User: The target is a BlaI/MecI/CopY family transcriptional regulator from unclassified Acutalibacter.

Target sequence: MQEYLLSKAEEKVMIFLWEQDRPLSVLEMLEAWENVGGKSWTDNYMRAIVRSLEDKGALEFHDLDHRGSRYARRFRPTFSKREYFTYLAKRSGVKVSEMVEVEAVAMAQKGDREGMQALIHELEAIIEEYRTRGEDAR

Starting minibinder: GPSPNENPALLEEFFQAVLQLMRETYELAANAPGDEARRAELRRRAEGLRRRVRAARRSGQIPEEAFELFEAFFVMLLIFLR

Modelled complex:
């Protein structure tokens, strides 16, 4: 059952992968993870997380790394950060509008006009993604 | 599940209207943030559209997922347009 119920470690890996915005192999994940100040995880630990995420349907095989004599499976997320946290909010009973309200009020109180414009663009992108997904699902 | 009263044409109209309000609000913030008459006009349009979206949700004309996204849009815009 695809319920997006991720452990804390799994969630950290997904957040990291959404920020990389490209498919990665486990070795590439470990290298990039260390570059952003993450704890040093073993190869075996990361592979277990990736396997669990693949079993849950949160990651999918994308391609093979063709550089050099070794072949490594690269993975990418099957859903966006926005989709995941929207799901969590709905499951917990917190509406997306309530989360947006808190952030928008904080930005307005600080006079953060650039932040307010960025939030508008992000919400516009969410609406477009939903509209396109609804058309494709039919 | 699907509602027998769902209205795809109305949903598309709402998407188009919401996107237009987003663009005009962004242009106000970027180009004329002190234009109070324009701000009040955009606020009235957002409030009116929000009422139409809520009525459409109550009558089952739009799905809940779309309604929740529209509500997030309206909350954000009305804060920016205060």

All structures here are computed, so every effect on binding is a prediction rather than a measurement.

What does the binder edit F73L do?

Expert: F73L ranks higher than the start and becomes the best design so far. The starting binder cannot be placed reliably on the target, whereas L73, in binder helix 3, rests against target L123 and I127. Leucine may fit this hydrophobic patch more easily than a bulky aromatic ring.

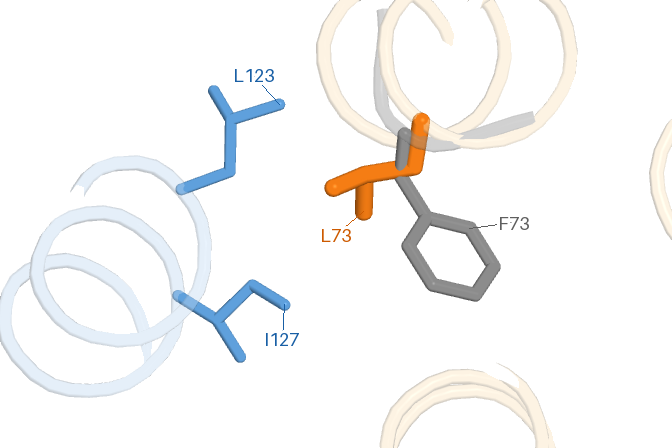
F73L is shown with the old side chain in gray, the new one in orange, and target L123 and I127 in blue. Each close-up shows one of several predicted models, with close polar atoms joined by dashes; the text counts only contacts that most of the models share.

User: What about A72S next door?

Expert: A72S ranks far lower, so alanine stays. Binder A72 sits against target V96 and S97, and with serine no dependable binding mode emerges. The spot probably has little tolerance for an added polar hydroxyl.

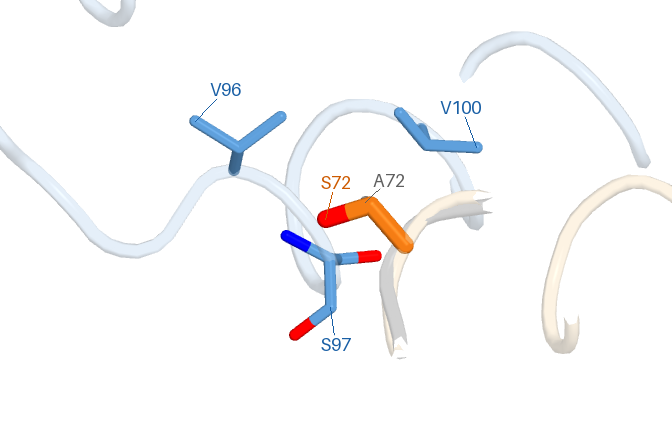
A72S is shown with target V96, S97 and V100.

User: How does Q16Y/M76F fare?

Expert: This variant ranks far lower and is dropped. Binder Q16, in helix 1, only grazes target R131, while M76, in helix 3, nestles against target L119, I120 and L123. With both aromatic replacements the binder's placement is uncertain. Disturbing the more engaged methionine seems the likelier cause, though this pair cannot separate the edits.

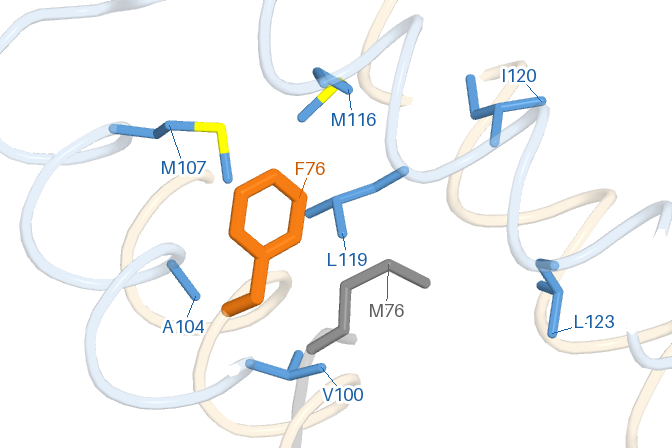
M76F is shown among target residues including L119, I120 and L123.

User: And E65M/L69M?

Expert: E65M/L69M ranks lower and is not kept. In helix 3, binder E65 lies against target Y130 and forms a salt bridge with R133, while binder L69 meets target I126 and I127. The variant yields no reliable complex. Losing the charge, or trading leucine for a more flexible chain, could each be responsible.

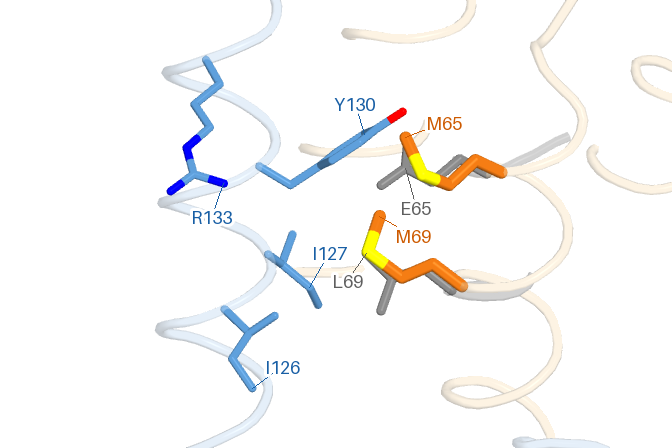
E65M/L69M is shown with target I126, I127, Y130 and R133.

User: What happens with V75N?

Expert: It ranks far lower, and valine is retained. Binder V75, in helix 3, leans on target E101, but the asparagine variant finds no clear seat. Valine may suit the nonpolar stem of that glutamate, whereas asparagine is polar and also a poor helix former.

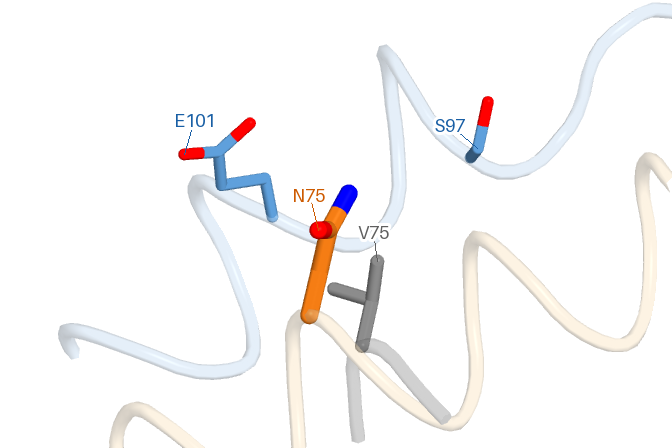
V75N is shown with target S97 and E101.

User: How does F15H compare?

Expert: F15H ranks lower than the best design so far and is set aside. In binder helix 1, F15 lies across target I127, Y130 and R131. Histidine leaves the docking uncertain, perhaps because its smaller, more polar ring covers that surface less well.

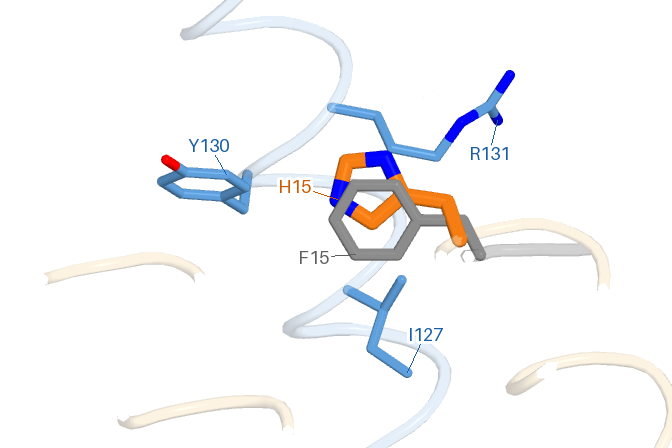
F15H is shown with target I127, Y130 and R131.

User: What does M76F do alone?

Expert: Alone, M76F ranks far lower, so it needs no help from Q16Y to do harm. Methionine's fit against target L119, I120 and L123 gives way to an unreliable placement. A rigid ring probably cannot adapt to the space that the flexible chain occupies. M76 stays.

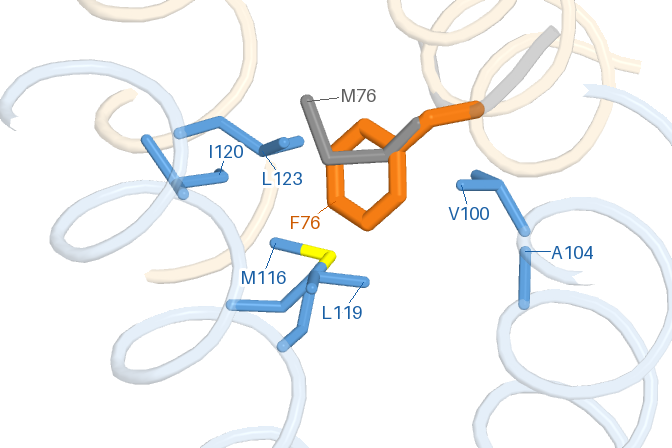
M76F is shown with target V100, A104, M116, L119, I120 and L123.

User: What about A29L?

Expert: A29L ranks far higher and joins F73L in the best design so far. Near the end of binder helix 1, A29 only brushes target R113. L29 reaches target M116 and makes a backbone hydrogen bond with R113, while binder F80 gains contact with target L119. The longer side chain plausibly extends the hydrophobic interface and helps seat this end of the binder.

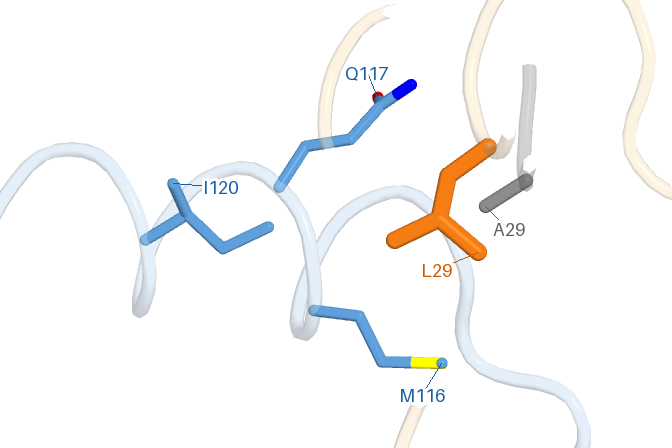
A29L is shown with target M116, Q117 and I120.

User: How does E65N/F80V turn out?

Expert: The pair ranks lower and is discarded. Binder N65 still touches target Y130 and adds a hydrogen bond to it, but the salt bridge with R133 disappears. Binder F80, in helix 3, spans target A104, M116, L119 and I120, whereas valine reaches only M116. Either loss may outweigh binder L29's added contacts with target R113 and Q117.

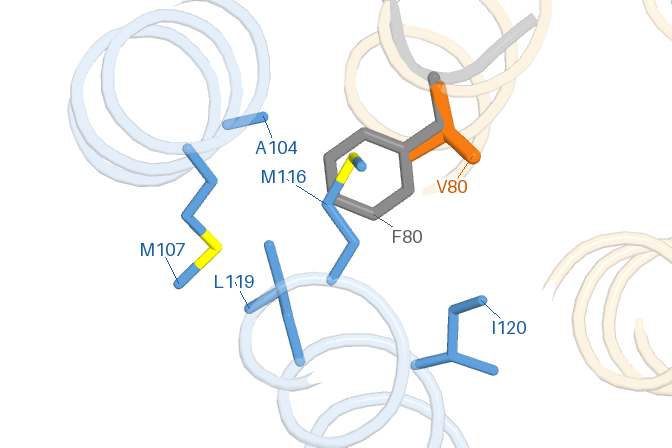
F80V is shown with target A104, M107, M116, L119 and I120.

User: And F80L by itself?

Expert: F80L ranks far lower, so phenylalanine remains. The ring's contacts with target A104, M116, L119 and I120 are replaced by no trustworthy arrangement. Leucine is also hydrophobic, which suggests that shape matters here as well.

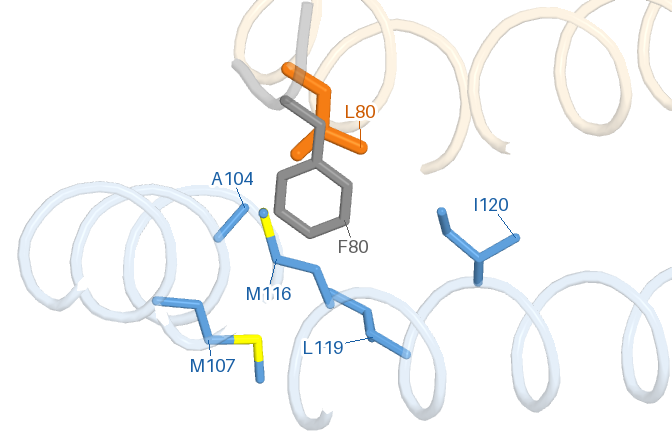
F80L is shown beside target A104, M107, M116, L119 and I120.

User: What comes of P33D/L73A?

Expert: P33D/L73A ranks higher, and both edits are carried forward with A29L. Binder P33, in a loop, touches target R113, while D33 has no lasting partner. A73 only skims target L123 and I127, where leucine sits snugly. Elsewhere, binder T25 gains contact with target I120 and binder Y26 a backbone hydrogen bond with target Q117, though binder E12 comes near the similarly charged target E135.

The edited residues' own contacts do not explain the gain. A small side chain at 73 might let helix 1 settle closer, but neither edit can be credited alone.

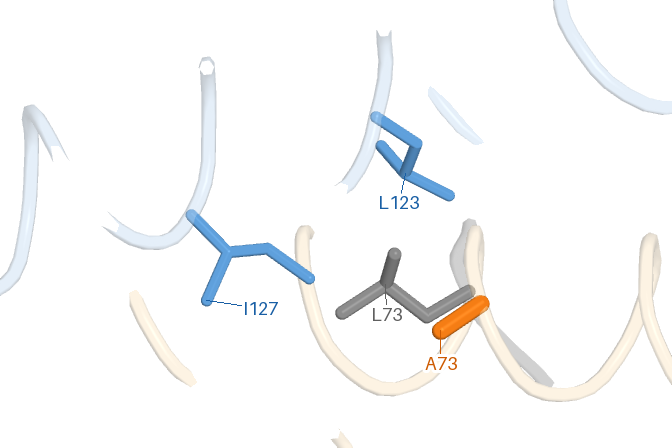
L73A is shown with target L123 and I127.

User: What about L19A/M76G?

Expert: It ranks about the same and is not adopted. In helix 1, binder L19 meets target E124, I127 and E128, contacts that alanine loses. Binder M76 engages target V100, L119, I120 and L123, whereas glycine just grazes V100 and A104. Binder A72 also loses target L123. However, binder L69, L77 and F80 pick up target I126, I120 and M107, respectively, so repacking may compensate.

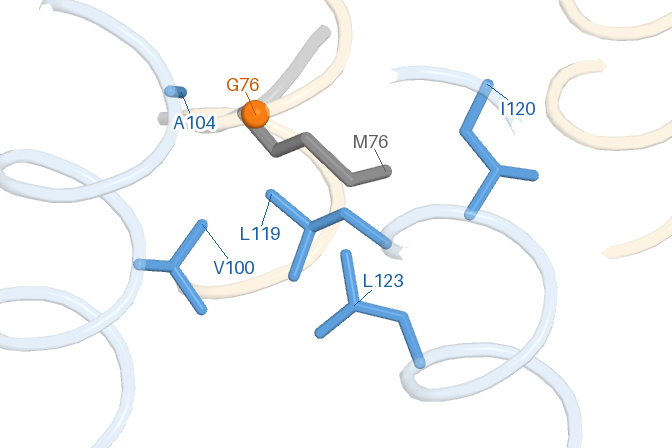
M76G is shown with target V100, A104, L119, I120 and L123.

User: How does F80I do?

Expert: F80I ranks roughly level with the best design so far, which keeps F80. Isoleucine holds on to target M116 and I120 but gives up A104 and L119. The contacts do not explain why it is tolerated when leucine is not. Its different branching could matter, as could the P33D/L73A edits now present.

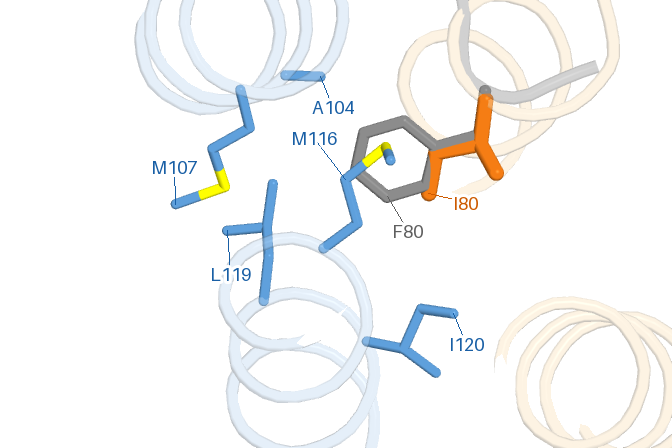
F80I is shown with target A104, M107, M116, L119 and I120.

User: And Q16T/N31Q?

Expert: The ranking is essentially unchanged, and neither edit is kept. Binder T16 brushes target R131 just as glutamine does. Binder loop residue 31 retains its backbone hydrogen bond with target R113, which probably depends little on the side chain.

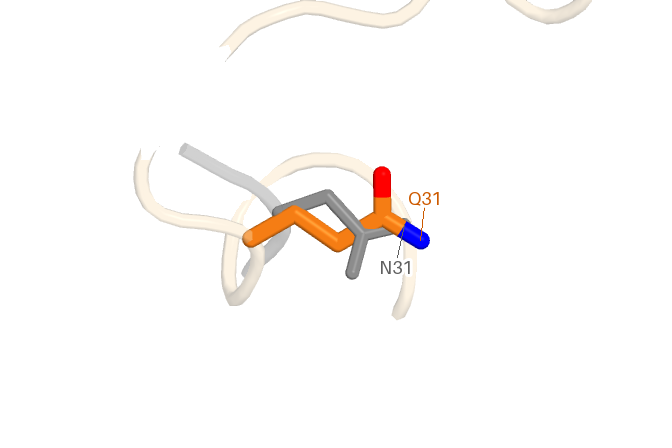
N31Q is shown with no target residue close enough to be drawn.

User: What does E71N do?

Expert: E71N ranks about the same, so E71 stays. Either side chain at this position in binder helix 3 makes only glancing contact with target S97, suggesting that the charge contributes little.

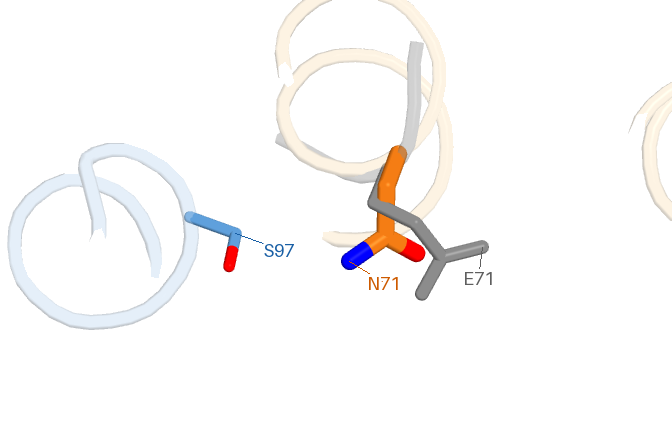
E71N is shown with target S97.

User: How does E68R/A73Q fare?

Expert: E68R/A73Q ranks lower and is left out. In helix 3, binder E68 rests on target K95, whereas R68 hydrogen-bonds to target S92 and lies along S92, G93 and V94. Binder Q73 presses against target L123 and I127 and hydrogen-bonds to the L123 backbone.

Binder F70 gains target I127, but binder M22 and L69 lose it, and binder A72 loses target L123. The new polar contacts may come at the expense of hydrophobic packing, though either edit could be responsible.

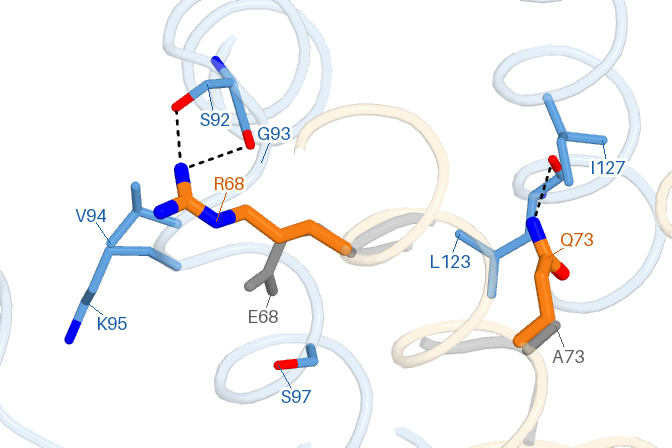
E68R/A73Q is shown with target residues including S92, G93, V94, K95, L123 and I127.

User: Which design is best overall, and what does this target want from a binder?

Expert: The best carries A29L/P33D/F73A relative to the start. It ranks far higher than the start and has a confidently predicted interface.

Its sequence: GPSPNENPALLEEFFQAVLQLMRETYELLANADGDEARRAELRRRAEGLRRRVRAARRSGQIPEEAFELFEAAFVMLLIFLR

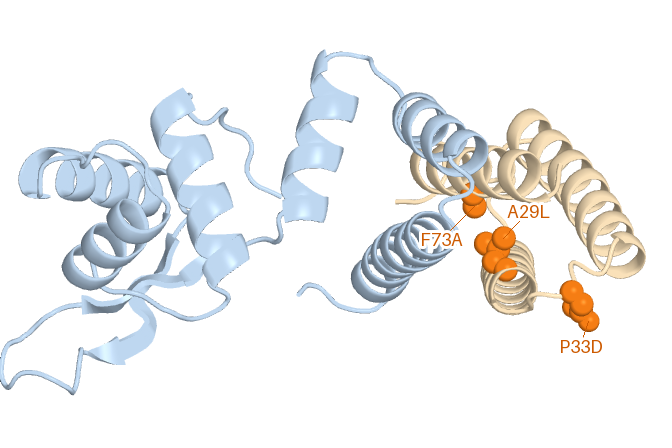
The whole complex shows the target in pale blue and the binder in pale orange, with the side chains of A29L/P33D/F73A as orange spheres.

The predictions favor a largely hydrophobic face, built from binder helices 1 and 3, covering target M116, L119, I120, L123, I127 and Y130. Helix 1 does better with phenylalanine than histidine at 15, and with leucine than alanine at 29. Binder L19, M22, T25 and Y26 fill out that face, while binder E12 and R23 form salt bridges with target R131 and E124, respectively.

On helix 3, the favored design has leucine at 69, small alanines at 72 and 73, nonpolar V75 and I79, flexible methionine at 76 and phenylalanine at 80, where isoleucine is tolerated. Binder E65 pairs with target K90 in this complex.

The predictions argue against polar replacements at 15, 72 and 75, phenylalanine at 73 or 76, and leucine at 80. They also suggest judging an edit by how the whole interface fits, since extra contacts at the edited site can accompany a lower rank.